# A nanobody against a mosquito DUF4219 protein

The target was a DUF4219 domain-containing protein from Aedini mosquitoes, possibly a single domain of it. Its site combined an extended N-terminal segment with neighboring helices. All structures and binding outcomes here were computed, and none came from an assay.

Target sequence: MEKIGIAKLTNDNYDSWKLEVEFLLVREGLWKYVSPGVKPQLDASGSNAAAVAVWDEGDQRARATIGLLLTRSQHGHIRNTNSAKEVWDNLEKQHQKKTLTTKVQLLKRICDMESTTRRQHRRTLDGVRGFVREAG

Starting nanobody: QVQLQESGGGLVQAGGSLRLSCAASGITISKNPMAWYRQTPGKQRERIAIIMPGGGIEYVDSVKGRFTISRDDAKNTMYLQMNSLIPEDTAVYYCNLLDDLSDYVEFFWGRGTQVTVSS

Backbone model:
């Protein structure tokens, strides 16, 4: 019996969430809708209409799967999207921006010798033991 | 502890029928989406049918009209009736349950049951 648990996306867990959800999407055969996420173009004759319809079905399933794995606060990032690739890219933009801000703030707190709350399980946040970094 | 146990697989000739069962324990299935997946060697697991708590049902095109997913909430068991079987249906069939919690989602798959369709 197999069990997989994935924490829903919050502002604090994007890096681990991204990897776990990519793994899930790969296992489900859905990752292609995200990367490269290139939809077949309907040709002039319409002869590939079945392939386009199959793509749309898989794309919608990929979007629904990603949407299931978001906390409610994250749903606003994807409301006006039209593809799984667009969903994924929007989340990346929002959370890479937040991740950079969080790293700068954390480095500032370390340099100011103030305690800070972290998601890391290690004793040091940047992996450099006994080394205090300047504010970035 | 959630457990899923598939049964009903076996060897059948093309054109035949099988009924698969998935008995669940440790969770009441009436509130959970459940699905059947299948996997052929060297390929990724494919979801072929899903049943929602409200009764919504979907199939992939390759089984639509031939397979019927159902569940019996009183027996805590999901079924897959497989009719008009073809050799391409040969696979290991897995029961799947999704448990949507407030902060995370749990996905469960059973150990699978082999279906072999001879030509």
């Amino acid at each position: 019996m197999e069990k997989i648990g994935i924490a829903k996306l919050t502002n604090d867990n994007y890096d681990s969430w991204k990897l776990e959800v990519e793994f899930l999407l790969v296992r489900e055969g859905l990752w292609k809708y995200v990367s490269p996420g290139v939809k077949p173009q309907l040709d002039a004759s319409g002869s590939n209409a079945a392939a386009v319809a199959v793509w749309d079905e898989g794309d919608q399933r990929a979007r629904a799967t990603i949407g299931l794995l978001l906390t409610r606060s994250q749903h606003g990032h994807i409301r006006n999207t039209n593809s799984a690739k667009e969903v994924w890219d929007n989340l990346e933009k929002q959370h890479q921006k937040k991740t950079l801000t969080t790293k700068v703030q954390l480095l500032k707190r370390i340099c100011d010798m103030e305690s800070t709350t972290r998601r890391q399980h290690r004793r040091t946040l940047d992996g450099v033991r006994g080394f205090v970094r300047e504010a970035g | 502890q959630v457990q899923l146990q598939e049964s009903g697989g076996g060897l059948v000739q093309a054109g035949g029928s099988l009924r698969l069962s998935c008995a669940a324990s440790g969770i009441t299935i009436s509130k959970n989406p459940m699905a059947w997946y299948r996997q052929t060697p060297g390929k990724q697991r494919e979801r072929i049918a899903i049943i929602m708590p409200g009764g919504g049902i979907e199939y992939v095109d390759s089984v639509k009209g031939r397979f019927t997913i159902s569940r019996d909430d009183a027996k805590n068991t999901m079924y897959l009736q497989m009719n008009s079987l073809i050799p391409e249906d040969t696979a290991v069939y897995y029961c799947n349950l999704l448990d949507d919690l407030s902060d995370y989602v749990e996905f469960f798959w059973g150990r699978g049951t082999q279906v072999t369709v001879s030509s």

Residues were numbered sequentially along each chain, without an antibody numbering scheme. The binder's CDR3 and adjoining framework ran alongside the target's N-terminal strand: binder Asp103, Val105, Phe107 and Trp109 made backbone hydrogen bonds to target Lys8, Ile6, Ile4 and Glu2, respectively. Each variant was built on, and compared with, the best design so far, called the reference.

## The strand pairing

In I57T+S102E+F107Y, binder Ile57 had no steady contact, Ser102 grazed target Lys8, and Phe107 lay against target Ile4 and Leu24. The variant was predicted to be strongly affinity-lowering. Thr57 and Glu102 gained nothing. Tyr107 kept its backbone bond and Leu24, but both it and binder Trp109 lost side-chain contact with Ile4. Looser packing there may have contributed, although the substitutions could not be separated.

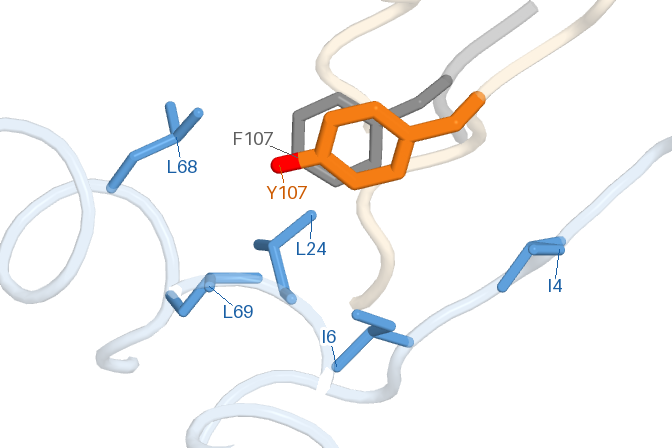
F107Y near target Ile4 and Leu24, with the old side chain gray, the new one orange and target residues blue. Only one of the repeated predictions is pictured each time, with dashes for its possible hydrogen bonds; a bond that most other predictions lack is treated as absent in the text.

S102T+D103L+Y104F changed binder Ser102, the Asp103 paired with target Lys8, and Tyr104, which covered target Ile6 and Ala7. Placed in the reference, it shifted predicted binding very unfavorably. Thr102 brushed target Lys8 and Thr71, and Leu103 kept the backbone bond. Phe104 retained only Ala7, and Trp109 again left Ile4, suggesting a less snug fit along the strand.

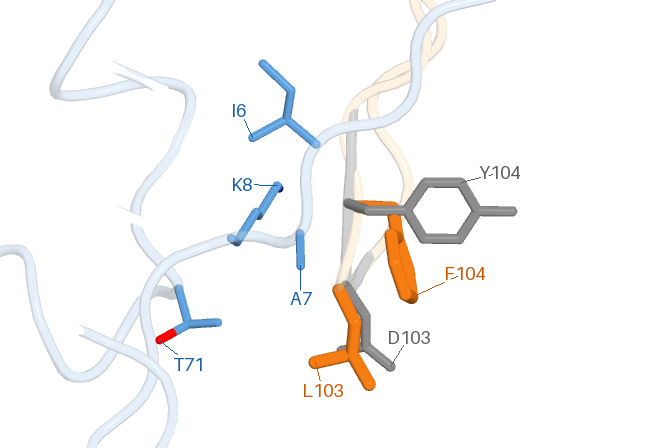
Y104F and D103L beside target Ile6, Ala7 and Lys8.

Y104M+V105I+F108G replaced binder Tyr104, Val105, which nestled among target Lys8, Leu68 and Leu69, and Phe108, which rested on target Met1 and Lys3. The prediction flagged a large affinity loss. No reliable binding arrangement emerged, so new contacts could not be read. Glycine removed an aromatic side chain and added flexibility, plausibly destabilizing the pairing.

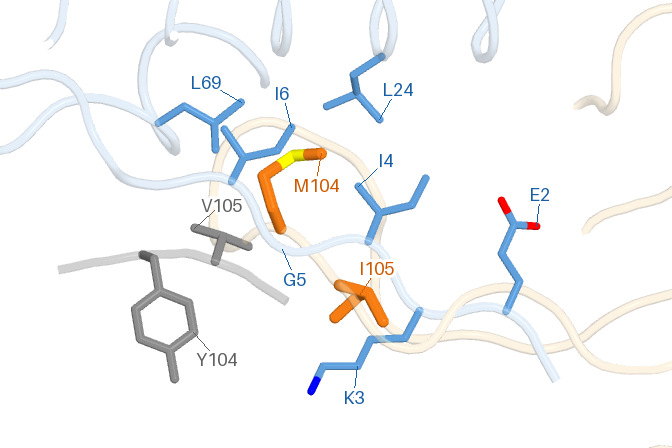
V105I and Y104M laid onto the reference's pose, near target Ile4, Ile6 and Leu69.

## The helical face

L98V+Y104T+F107I altered binder Leu98, which touched target Leu68, along with Tyr104 over Ile6 and Ala7 and Phe107 against Ile4 and Leu24. In the model, this variant seemed to bind far less strongly than the reference. Its placement was uncertain. All three side chains shrank, perhaps leaving too little nonpolar surface against the target.

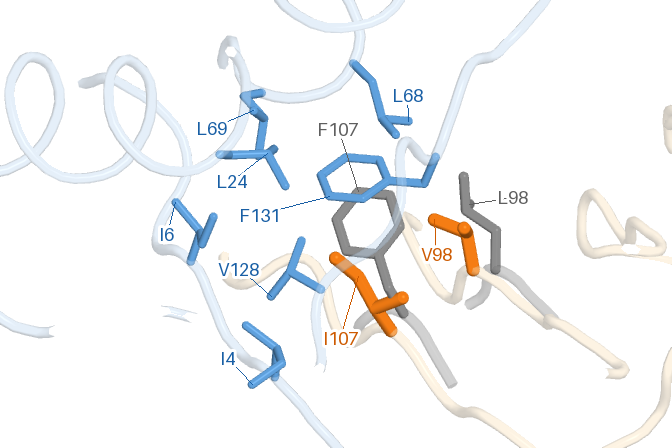
F107I and L98V with target Ile4, Leu24, Leu68 and Leu69.

V105M+F107Y+F108Y changed the binder residues facing target Leu68 and Leu69, Ile4 and Leu24, and Met1 and Lys3, respectively. Edited this way, the binder was expected to bind much less strongly. No dependable complex was obtained. Methionine is longer than valine and lacks its strand-favoring β-branch, which may have mattered.

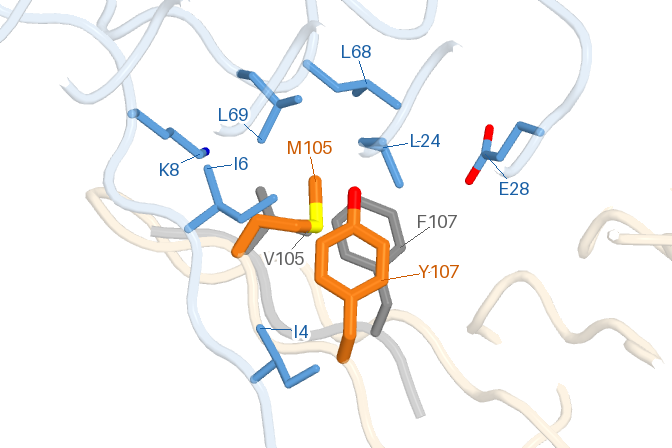
F107Y and V105M with target Ile6, Leu24, Leu68 and Leu69.

## The turn beside the target's Lys8

In L101W+S102E+F108Q, binder Leu101 had hydrogen-bonded through its backbone to target Lys8, Ser102 had skimmed that lysine, and Phe108 had covered Met1 and Lys3. The variant was computed to be sharply affinity-lowering. It found no convincing pose. A bulky tryptophan in the turn or the missing ring at 108 could have been responsible.

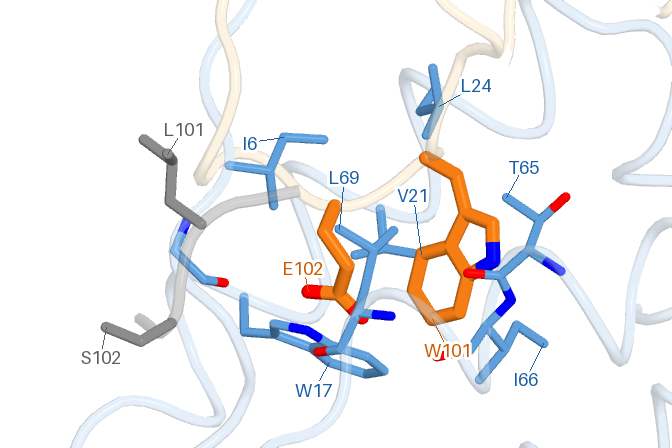
L101W and S102E laid onto the reference's pose, near target Ile6, Ala7 and Trp17.

P33I+L101T+E106Y replaced binder Pro33, a CDR1 residue without steady contact, Leu101 beside target Lys8, and Glu106, which formed a salt bridge with target Lys3. It shifted predicted binding unfavorably. Tyr106 lay along Lys3 and Gly5, while Thr101 made no lasting contact. Ile33 reached target Leu68 as binder Asp100 and Val105 lost it, and Asp100 traded its Lys8 salt bridge for a backbone hydrogen bond. Ile33 may have crowded CDR3 away from Leu68.

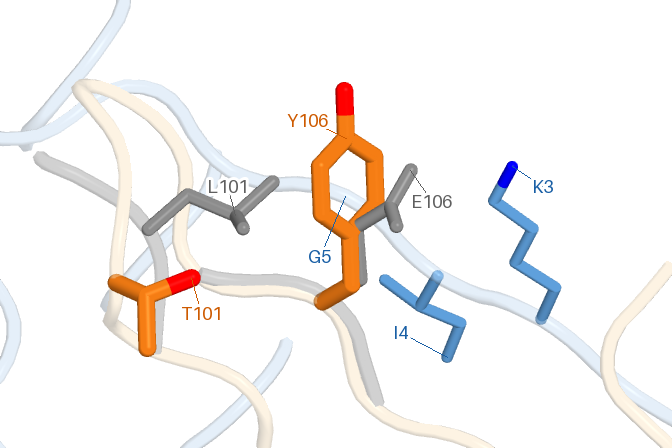
E106Y and L101T, shown with target Lys3, Ile4 and Gly5.

D103E+Y104F+V105A altered the binder stretch running along target Ile6 to Lys8, including the valine touching Leu68 and Leu69. A large affinity loss was predicted. The complex could not be modelled with confidence. Alanine probably left much of the valine's hydrophobic space empty.

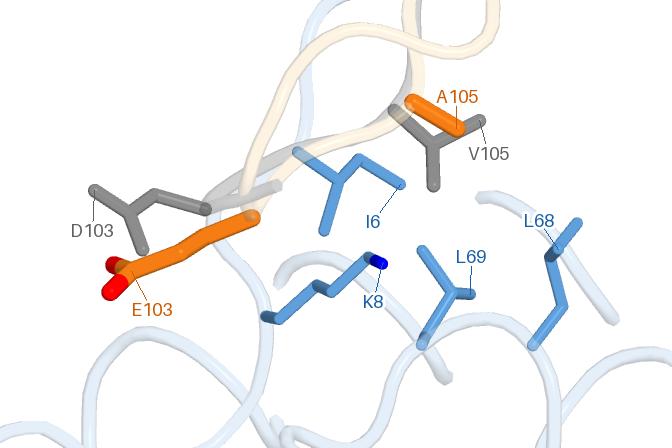
V105A and D103E laid onto the reference's pose, with target Ile6, Lys8, Leu68 and Leu69.

S102H+D103F+F107A changed binder Ser102 and Asp103, both near target Lys8, and Phe107, against Ile4 and Leu24. This variant appeared, computationally, to bind much more weakly. It had no trustworthy pose. Removing the ring at 107 likely opened a cavity, though the bulkier turn could also have interfered.

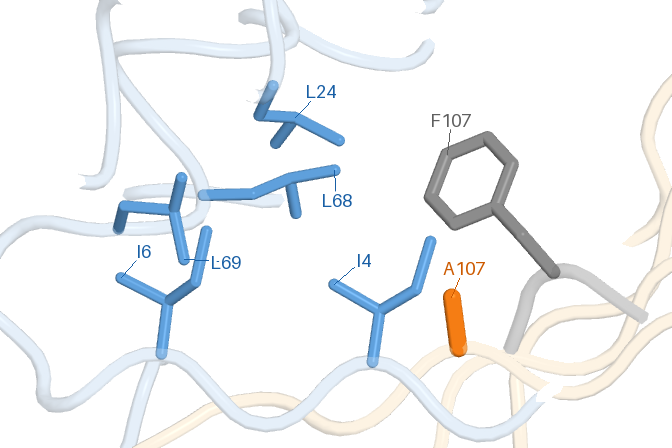
F107A with target Ile4, Ile6, Leu24 and Leu69.

## The two faces of the CDR3 strand

S102T+F107Y+F108W replaced binder Ser102, at the edge of target Lys8, and the phenylalanines contacting Ile4 and Leu24 on one side and Met1 and Lys3 on the other. The binder was expected to bind far less strongly. Thr102 still only grazed Lys8, Trp108 kept both partners, and binder Gln3 and Leu4 reached target Met1. Tyr107 lost side-chain contact with Ile4, but these modest changes did not explain so large a drop.

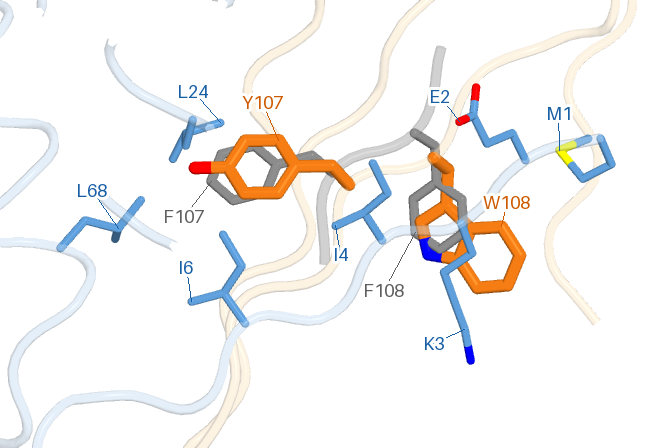
F107Y and F108W with target Met1, Lys3, Ile4 and Leu24.

In D103T+Y104T+E106Y, binder Asp103 had paired with target Lys8, Tyr104 had covered Ile6 and Ala7, and Glu106 had bridged to Lys3. The variant was predicted to be affinity-enhancing and became the reference. Thr103 kept the backbone bond, Thr104 touched Gly5 and Ala7, Tyr106 lay over Lys3 and Gly5, and binder Phe107 gained target Leu69.

Threonine favors extended backbones, and an aromatic ring can fill the space above a glycine in an adjacent strand, so the pairing may have become firmer. Y104T and E106Y had each appeared in a variant with weaker predicted binding, so credit belonged to the combination.

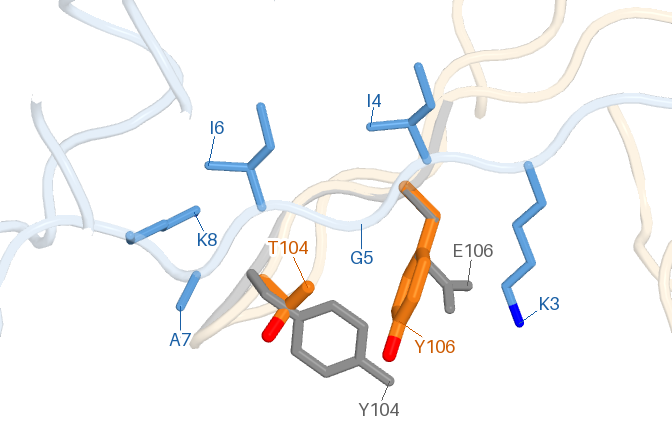
Y104T and E106Y along target Lys3, Gly5 and Ala7.

## Contacts around the target's Leu68

L98F+L101I+S102T changed binder Leu98, against target Leu68, Leu101, bonded to Lys8, and Ser102, which brushed Lys8 and Thr71. In the new reference, it shifted predicted binding very unfavorably. Phe98 kept Leu68, and Thr102 took over the Lys8 hydrogen bond from position 101. Binder Gln44 reached target Gly29, while Phe107 gained Leu68 but lost side-chain contact with Ile4. The larger residue at 98 may have displaced the loop.

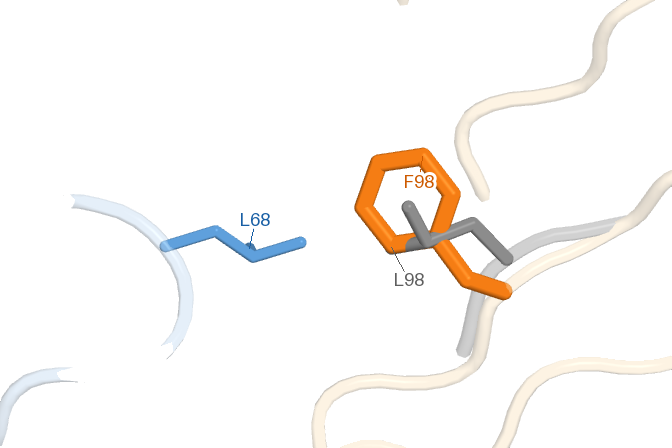
L98F beside target Leu68.

L101Y+T104Q+V105W replaced binder Leu101 at target Lys8, Thr104 over Gly5 and Ala7, and Val105 against Lys8, Leu68 and Leu69. The prediction flagged a severe affinity loss. No credible pose remained. Tryptophan was probably too large for the valine's space, although it was not tested alone.

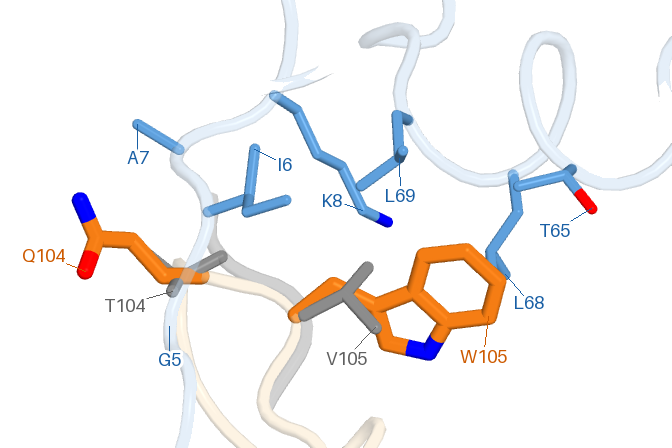
V105W and T104Q laid onto the reference's pose, with target Ile6, Lys8, Leu68 and Leu69.

D100N+F107I+F108I altered binder Asp100, which formed a salt bridge with target Lys8 and touched Leu68, Phe107, against Ile4, Leu24 and Leu69, and Phe108, against Lys3. The modelled variant seemed to bind far less strongly. Asn100 offered only a backbone hydrogen bond to Lys8. Ile107 kept its backbone bond but packed only against Leu24, and Ile108 kept Lys3. Binder Arg47, Leu98 and Trp109 lost their packing with target Arg61, Leu68 and Ile4, respectively. Removing the charge and both rings likely loosened the whole interface.

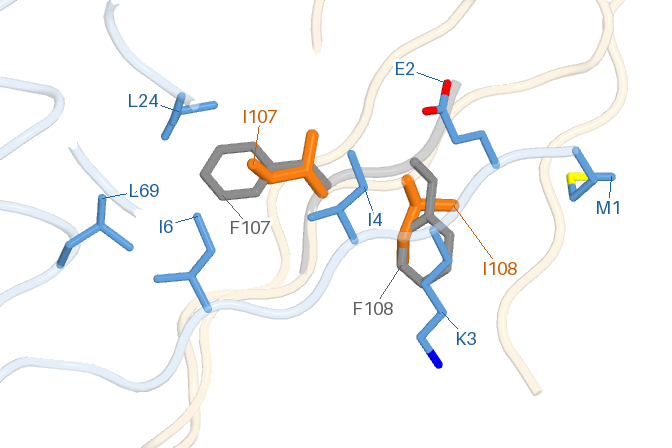
F107I and F108I with target Lys3, Ile4, Leu24 and Leu69.

L98T+L101T+F107Y changed binder Leu98 at target Leu68, Leu101 at Lys8, and Phe107 among Ile4, Leu24 and Leu69. So edited, the binder was expected to bind more strongly, and it became the reference. Thr101 kept the Lys8 bond, and binder Thr104 gained target Ile6. Yet Thr98 scarcely reached Leu68, and Tyr107 retained only Leu24 and its backbone bond, so contacts did not readily explain the gain. F107Y had accompanied predicted losses earlier; the remodelled strand or the smaller residue at 98 may have accommodated its hydroxyl.

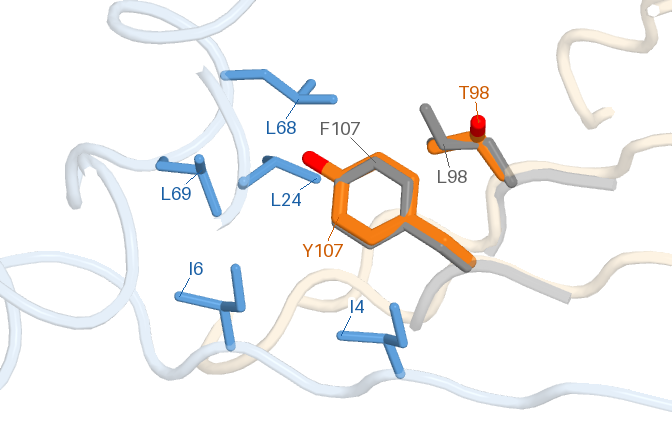
F107Y and L98T with target Ile4, Leu24, Leu68 and Leu69.

## The whole interface

The best design carried L98T+L101T+D103T+Y104T+E106Y+F107Y. It was predicted to bind far better than the start, with a confidently modelled interface.

Final nanobody: QVQLQESGGGLVQAGGSLRLSCAASGITISKNPMAWYRQTPGKQRERIAIIMPGGGIEYVDSVKGRFTISRDDAKNTMYLQMNSLIPEDTAVYYCNLTDDTSTTVYYFWGRGTQVTVSS

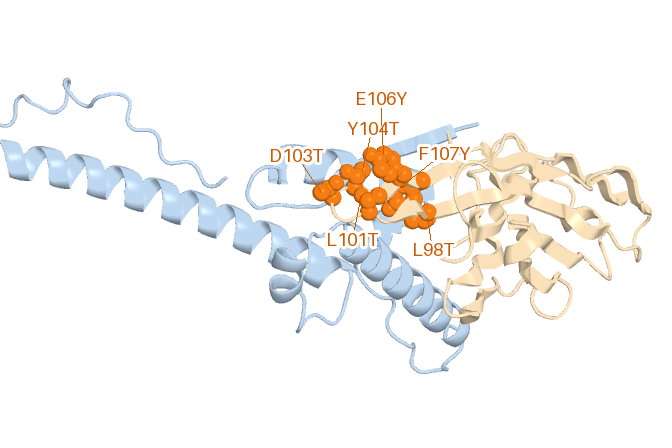
The final complex, with the target pale blue, the binder pale orange and side chains differing from the start as orange spheres.

The predictions favored a binder that paired with the target's N-terminal strand through positions 103, 105, 107 and 109. Its side chains included Val105 against target Leu68 and Leu69, an aromatic ring at 107 against Leu24, Phe108 over Met1 and Lys3, and Trp109 against Ile4. Acidic Asp100 complemented target Lys8, while framework Tyr37 and Arg45, never varied, engaged target Glu28 and Glu2.

Threonines at binder 103 and 104 were favored together with Tyr106 over target Gly5. Threonines at 98 and 101 were then favored together with Tyr107. The predictions disfavored every variant that replaced Ser102, Val105 or Phe108, removed the ring at 107, or put an aromatic residue at 98, 101 or 103. Because substitutions always came in groups, these preferences applied to combinations and remained inferences for any single position.